Design review of a minibinder against Recoverin 3

The surface of Recoverin 3 covered by this 94-residue minibinder was largely helical, lined with aromatic and aliphatic side chains and bordered by charged ones. The structures were computed, and every effect on binding came from how a structure prediction model scored the interface, with nothing measured.

Target sequence: MGNAQSGGIPREILDDLKLTTRFSESEITQWYENFQKQCPTGRITLQQFEEIYGKFFPDSDATTYAQHVFRSFDANDDGTLDFKEYVVALHMTSSGKSTLKLEWAFSLFDVDKNGYVTKPEVIELSQAIFKLIPKDKQTSLPNDESTPEKRAEKLWAIFDKKDNERVAEGEFIEAIQSSDDGLRLIQYDHK

Starting binder sequence: SPEFSPGRFYRNELIDAFEAVLRRAERGRVDLEDALFAFQFPILPYAVYGDDDDPDNRRAVRYVQDVFRAAGEGDVEAVKRVSREAIAFHRARN

This is the structural model for those sequences.
């Protein structure tokens, strides 16, 4: 069983990914081969994520946002992304269906991974996103978006919740899908 | 059918992201959150398949940097221009 792996992906991982993602065995095998070449440790670290995001945001501080993205994909909380977690992230990113993107967005905002989004968590993510804007450009933002708290208030309002209430995943997805307003970051008509 | 290529997958995800942001900009307003959502997914393959020594990859990164900057400033016309250029660039490589 294990001896049939001619330098390839472990059979258990391959079978699981075939069942849980949209990718074929051929696609997963090719990604595994490339993953091993480009990531010899077999794991993507938080520091590597921070470097990647820093590359895309050279004039601002992307470390806090990168930490939240990394957390959203680190399913076993071991501080690294293995091949399986990476392929699941690709599955969520390559889908033509907005539902998967909304499920990921929920996991991004569900900071403590308890299955609910709270107003403090919305504020926390809004603060991380705000840091992606260069400091000298933050002072010229429209008044209704000039602070992370104002941005957080706009998003929280979509959920129609009191400040001490919480939002389950189904409520999160439904509210964002039915909103014409304010939550532009998630509602792209991609196809 | 053509074989799957991680490089082609990456380029196609970038094209889709630029198209999404372009459509939003054509409707009159785009901000950094719009760009973040559109590009959140294409950034992940870069951790594994990006090659800083490849000038095409450096140019691809620069397009993403430019659209993030334009969206963060609310510069709708810059978002449109950068997105159209990036789409053409990536399509030509497919």
């Amino acid at each position: 069983m294990g001896n049939a792996q001619s330098g390839g992906i472990p059979r258990e991982i391959l079978d699981d990914l075939k069942l849980t993602t949209r990718f074929s065995e051929s696609e997963i095998t090719q990604w595994y081969e490339n993953f091993q070449k480009q990531c010899p440790t077999g794991r993507i670290t938080l520091q590597q994520f921070e470097e990647i995001y820093g590359k895309f945001f050279p004039d601002s501080d992307a470390t806090t946002y990168a930490q939240h993205v990394f957390r959203s994909f680190d399913a076993n909380d071991d501080g690294t992304l293995d091949f399986k977690e990476y392929v699941v992230a690709l599955h969520m990113t390559s889908s033509g269906k907005s539902t998967l993107k909304l499920e990921w967005a929920f996991s991004l905002f569900d900071v403590d991974k308890n299955g609910y989004v709270t107003k403090p968590e919305v504020i926390e993510l809004s603060q991380a996103i705000f840091k992606l804007i260069p400091k000298d450009k933050q002072t010229s933002l429209p008044n209704d978006e000039s602070t992370p708290e104002k941005r957080a208030e706009k998003l929280w309002a979509i959920f129609d919740k009191k400040d001490n209430e919480r939002v389950a995943e189904g409520e999160f997805i439904e509210a964002i899908q039915s909103s014409d307003d304010g939550l532009r970051l998630i509602q792209y008509d991609h196809k | 059918s053509p074989e799957f290529s991680p490089g082609r997958f990456y380029r196609n995800e970038l094209i889709d992201a630029f198209e999404a942001v372009l459509r939003r900009a054509e409707r009159g307003r785009v901000d950094l959150e719009d760009a973040l959502f559109a590009f959140q997914f294409p950034i992940l393959p870069y951790a594994v398949y990006g090659d800083d020594d490849d000038p095409d990859n450096r140019r691809a990164v620069r397009y993403v940097q430019d659209v993030f900057r334009a969206a963060g400033e609310g510069d709708v016309e810059a978002v449109k221009r950068v997105s159209r250029e990036a789409i053409a660039f990536h399509r030509a490589r497919n």

The binder's second helix laid Leu36, Phe37, Phe41, Ile43 and Leu44 along the hydrophobic lining. Its first helix reached target Trp31, and its third covered target Phe56.

The first variant, Ala38Glu in the second helix, was superior to the starting design by the score. Alanine had made no steady contact, whereas glutamate formed a salt bridge with target Lys101, and binder Phe37 gained packing against target Leu102. Giving the lysine an oppositely charged partner probably accounted for the gain. This variant became the running best.

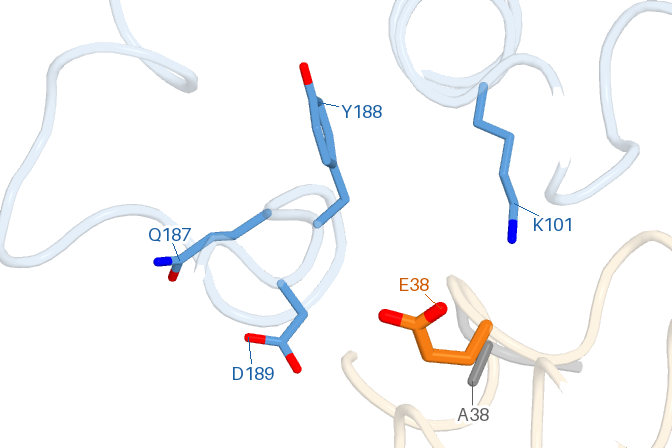
Ala38Glu beside target Lys101, with the old side chain in gray, the new one in orange and target residues in blue. Here and below, any dashes link polar atoms that lie close in one sampled model; the text counts only contacts that most of the models share.

Gln40Ala and Phe41Gly, made together in the middle of the second helix, proved superior by the score to the running best. Gln40 had hydrogen-bonded to target Tyr53 and rested against Val69 and Trp104; alanine kept Trp104 and met target Thr93. Phe41 had lain against target Leu90, Thr93 and Ser94, while glycine only grazed the first two. Smaller residues may have let the helix sit more comfortably, though neither mutation was tested alone. Both were carried forward.

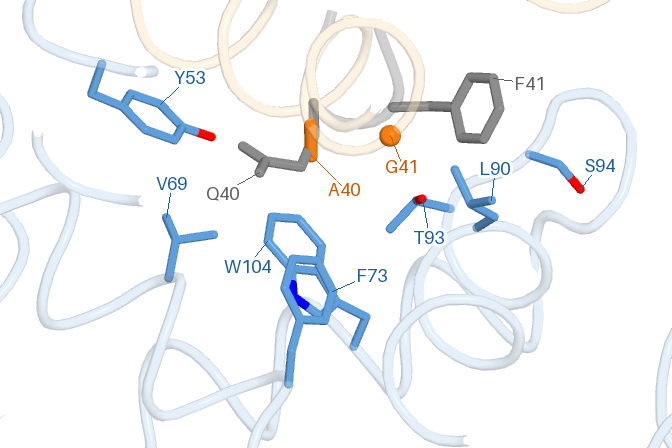
Gln40Ala and Phe41Gly with target Tyr53, Leu90, Thr93 and Trp104.

By the score, Pro45Val, one turn further along, was superior to the running best. Proline had touched target Leu90, and valine met Trp31 instead. The backbone of binder Leu44 gained a hydrogen bond to target Tyr86, and binder Pro6 settled against target Trp31 and Asn34, although two backbone hydrogen bonds to target Lys101 were lost. Replacing proline plausibly relaxed the helix while keeping the position nonpolar. The mutation joined the running best.

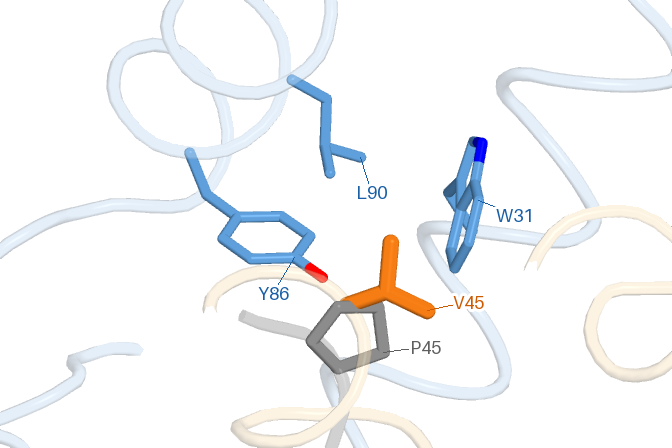
Pro45Val among target Trp31, Tyr86 and Leu90.

Glu13Thr, in the first helix, scored about level with the running best and was not kept. Glutamate had leaned on target Ser94 and hydrogen-bonded to the backbone and side chain of Ser95. The shorter threonine only brushed Ser94, and binder Asp16 also lost hold of Ser95. These polar bonds seemed to add little, perhaps because water could replace them.

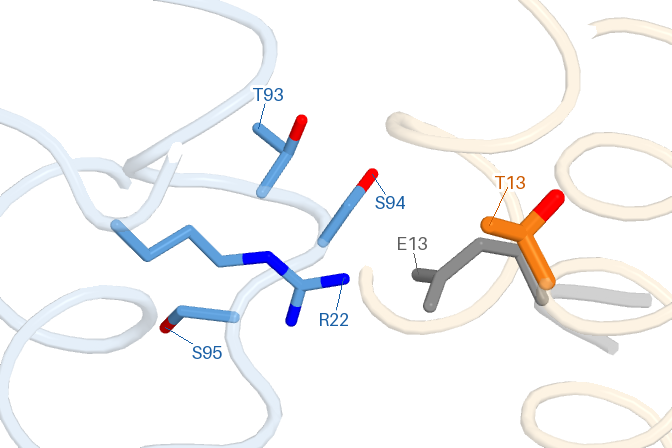
Glu13Thr near target Arg22, Ser94 and Ser95.

Asp16Ala, on the same helix, left the score essentially unchanged. Aspartate's hydrogen bond to target Ser95 gave way to a faint touch from alanine, again suggesting that this serine was no anchor. The running best retained Asp16.

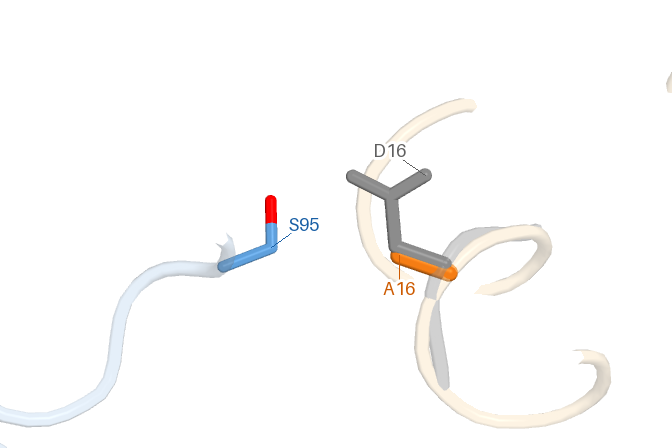
Asp16Ala opposite target Ser95.

Pro6Tyr, at the start of the first helix, was comparable to the running best by the score. Tyrosine preserved proline's packing against target Trp31 and Asn34, added Gln30, and hydrogen-bonded to the target backbone at Gln30 and Trp31. The contacts did not explain why this brought no gain, and proline stayed.

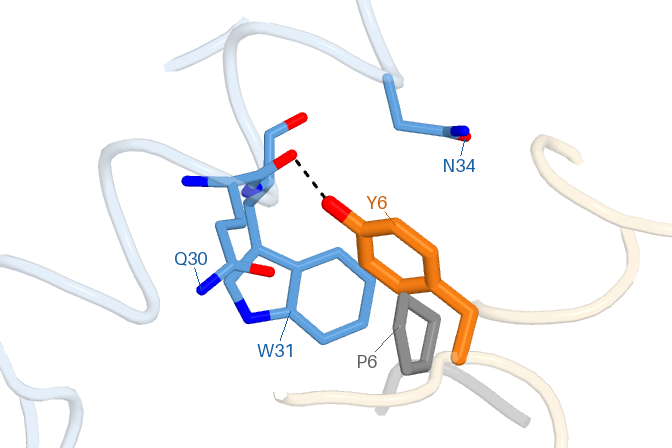
Pro6Tyr with target Gln30, Trp31 and Asn34.

Pairing Arg24Gly in the first helix with Leu32Tyr in the second made no appreciable difference to the score. Glycine gave up arginine's hydrogen bond to the backbone of target Leu183, while tyrosine covered the same target residues as leucine: Ile129, Leu132 and Ile133. That aliphatic patch apparently had room for a ring, though opposing effects could have cancelled. Neither mutation was adopted.

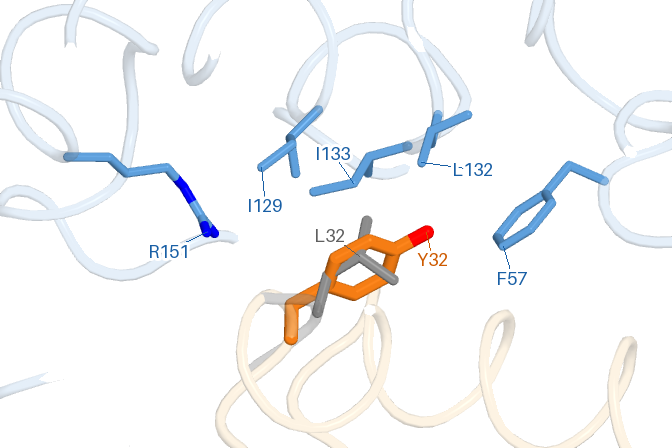
Leu32Tyr against target Ile129, Leu132 and Ile133.

The variant combining Arg29Lys, in the loop after the first helix, with Glu73Lys, in the third helix, scored on a par with the running best. Arg29 had only skimmed target Arg184, and Glu73 had lain against target Lys137. Neither new lysine found a steady partner, as might be expected near positive charges. The old contacts appeared dispensable, and the variant was set aside.

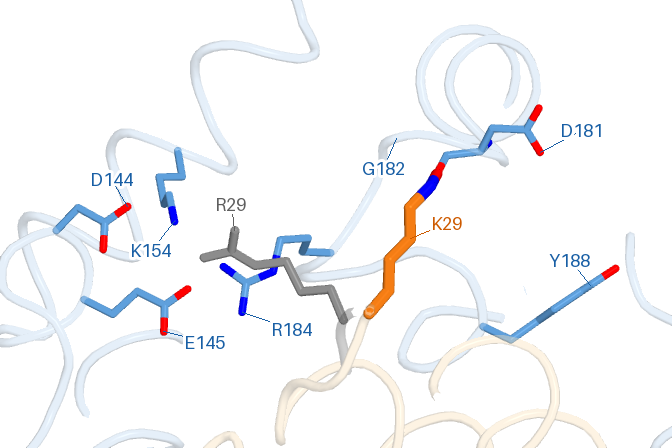
Arg29Lys with target Asp144, Glu145 and Arg184.

Arg29Tyr alone was also roughly equivalent by the score and was not retained. Tyrosine made the same glancing contact with target Arg184 as arginine had, so removing a positive charge from this loop seemed to offer little.

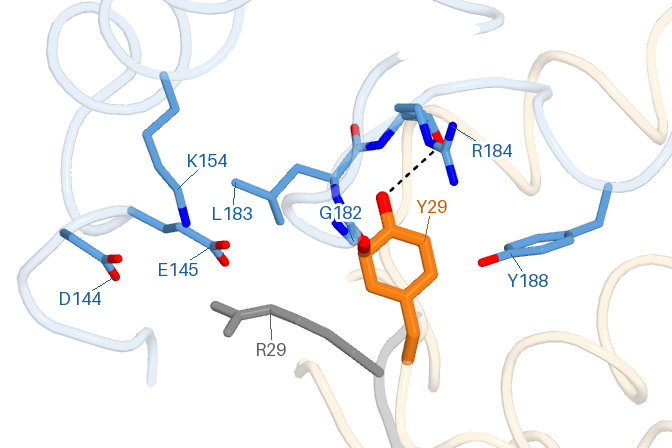
Arg29Tyr near target Glu145, Arg184 and Tyr188.

With Glu33Tyr, early in the second helix, the score stayed near that of the running best. Glutamate's salt bridge to target Arg151 was exchanged for packing against that arginine and a hydrogen bond to target Ser126, while contact with target Ile129 persisted. Binder Asp31 took up a salt bridge with Arg151, which may have compensated. Glu33 remained in place.

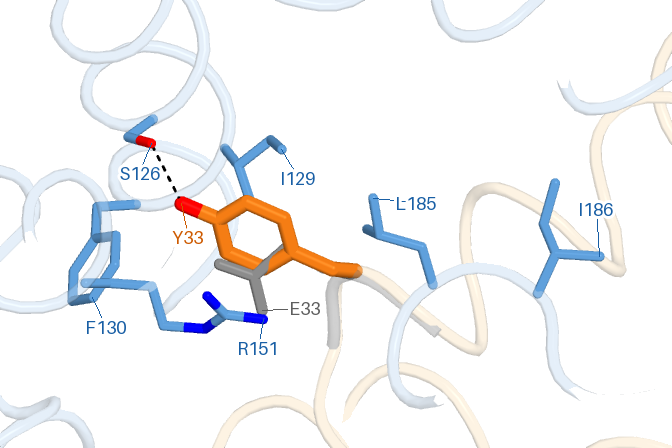
Glu33Tyr with target Ser126, Ile129 and Arg151.

Arg24Tyr and Arg27Asn, near the end of the first helix, together came out about even by the score. Tyrosine traded the hydrogen bond to target Leu183 for packing against Arg184 and Tyr188. Asparagine also met target Tyr188, where arginine had merely grazed target Asp180. Extra packing in this region appeared to earn little, and neither mutation went forward.

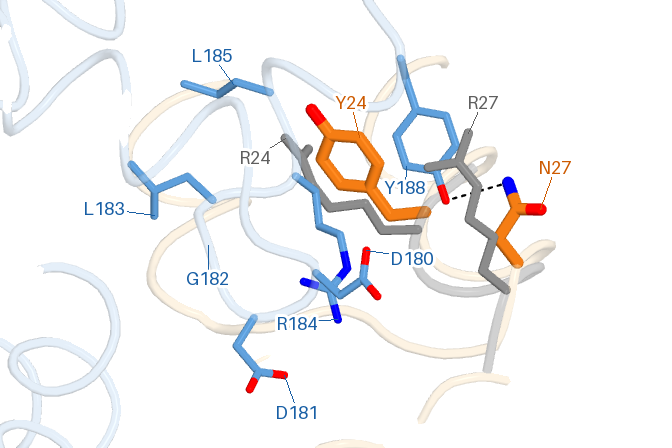
Arg24Tyr and Arg27Asn beside target Asp180, Leu183, Arg184 and Tyr188.

Ile43Met in the second helix and Phe68Leu in the third jointly scored much like the running best. Methionine reproduced isoleucine's contacts with target Tyr53 and Phe56, while leucine kept target Phe57 but lost Phe56. Both replacements were hydrophobic, which probably explained the tolerance of this aromatic patch. The original pair was kept.

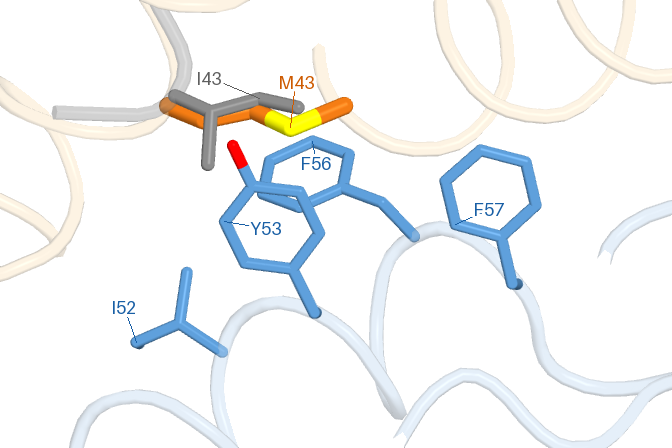
Ile43Met among target Ile52, Tyr53, Phe56 and Phe57.

Gly50Ser, in the loop after the second helix, was neutral by the score and was left out. Like glycine, serine scarcely reached target Gln38. Binder Tyr46 gained a hydrogen bond to target Lys55 and binder Val48 met target Trp31, without evident benefit.

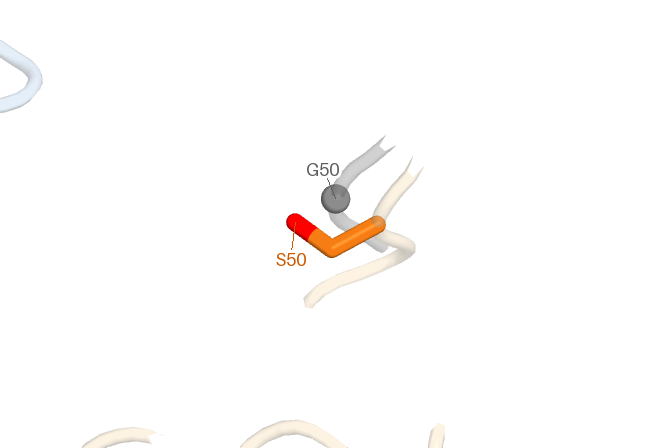
Gly50Ser, with no target residue close enough to be drawn.

Combining Glu13His in the first helix with Gln65Leu in the third gave a score similar to the running best. Histidine lost the hydrogen bonds to target Ser95, as threonine had. Leucine could not make glutamine's bond to the backbone of target Lys55 but still covered Phe56 and Pro58, suggesting that nonpolar packing sufficed there. Neither was carried forward.

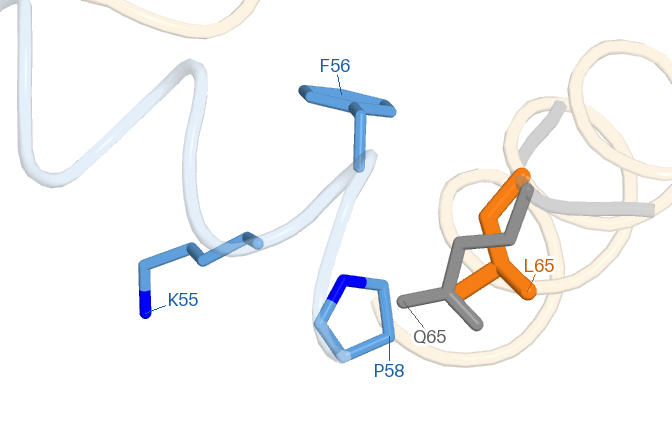
Gln65Leu next to target Lys55, Phe56 and Pro58.

The charge reversal Arg24Asp, in the first helix, about matched the running best by the score. Aspartate replaced the hydrogen bond to target Leu183 with a salt bridge to Arg184 and packing against Leu185, which binder Asp34 also engaged. Taken with the glycine and tyrosine variants, this suggested a permissive position, and Arg24 stayed.

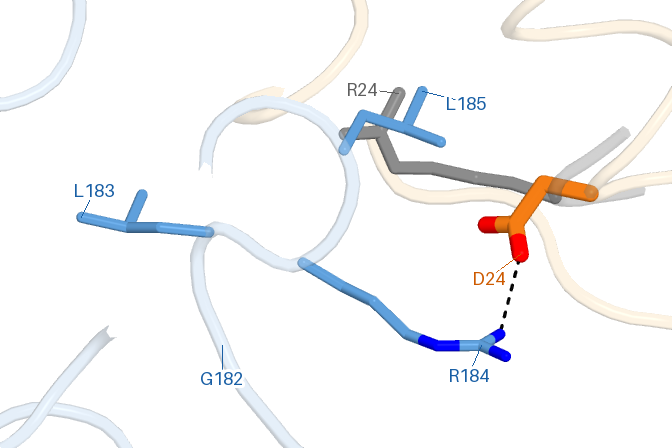
Arg24Asp with target Leu183, Arg184 and Leu185.

The best design overall carried Ala38Glu, Gln40Ala, Phe41Gly and Pro45Val. It was far superior to the start by the score, and its interface was predicted with confidence.

Final binder sequence: SPEFSPGRFYRNELIDAFEAVLRRAERGRVDLEDALFEFAGPILVYAVYGDDDDPDNRRAVRYVQDVFRAAGEGDVEAVKRVSREAIAFHRARN

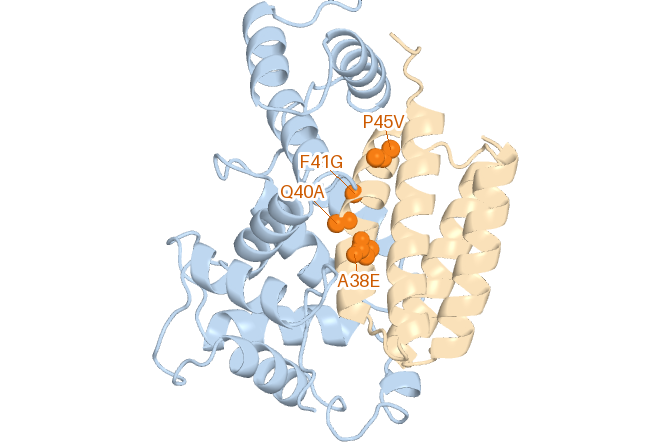
The final complex, with the target in pale blue, the binder in pale orange and side chains that differ from the start as orange spheres.

The predictions favored an interface carried by the binder's second helix, with hydrophobic side chains at positions 32, 36, 37, 43, 44 and 48, supported by third-helix packing over target Phe56 and Phe57. Most of those roles were inferred from contacts alone. The preferences shown by mutation were an acidic residue at binder position 38 facing target Lys101, small residues at 40 and 41 taken as a pair, and valine at 45 beside target Trp31. Changing polar contacts or adding packing at binder positions 6, 13, 16, 24 and 33 brought no predicted gain in binding. The features to avoid, by these predictions, were the bulky glutamine and phenylalanine pair at 40 and 41 and a proline within the helix at 45.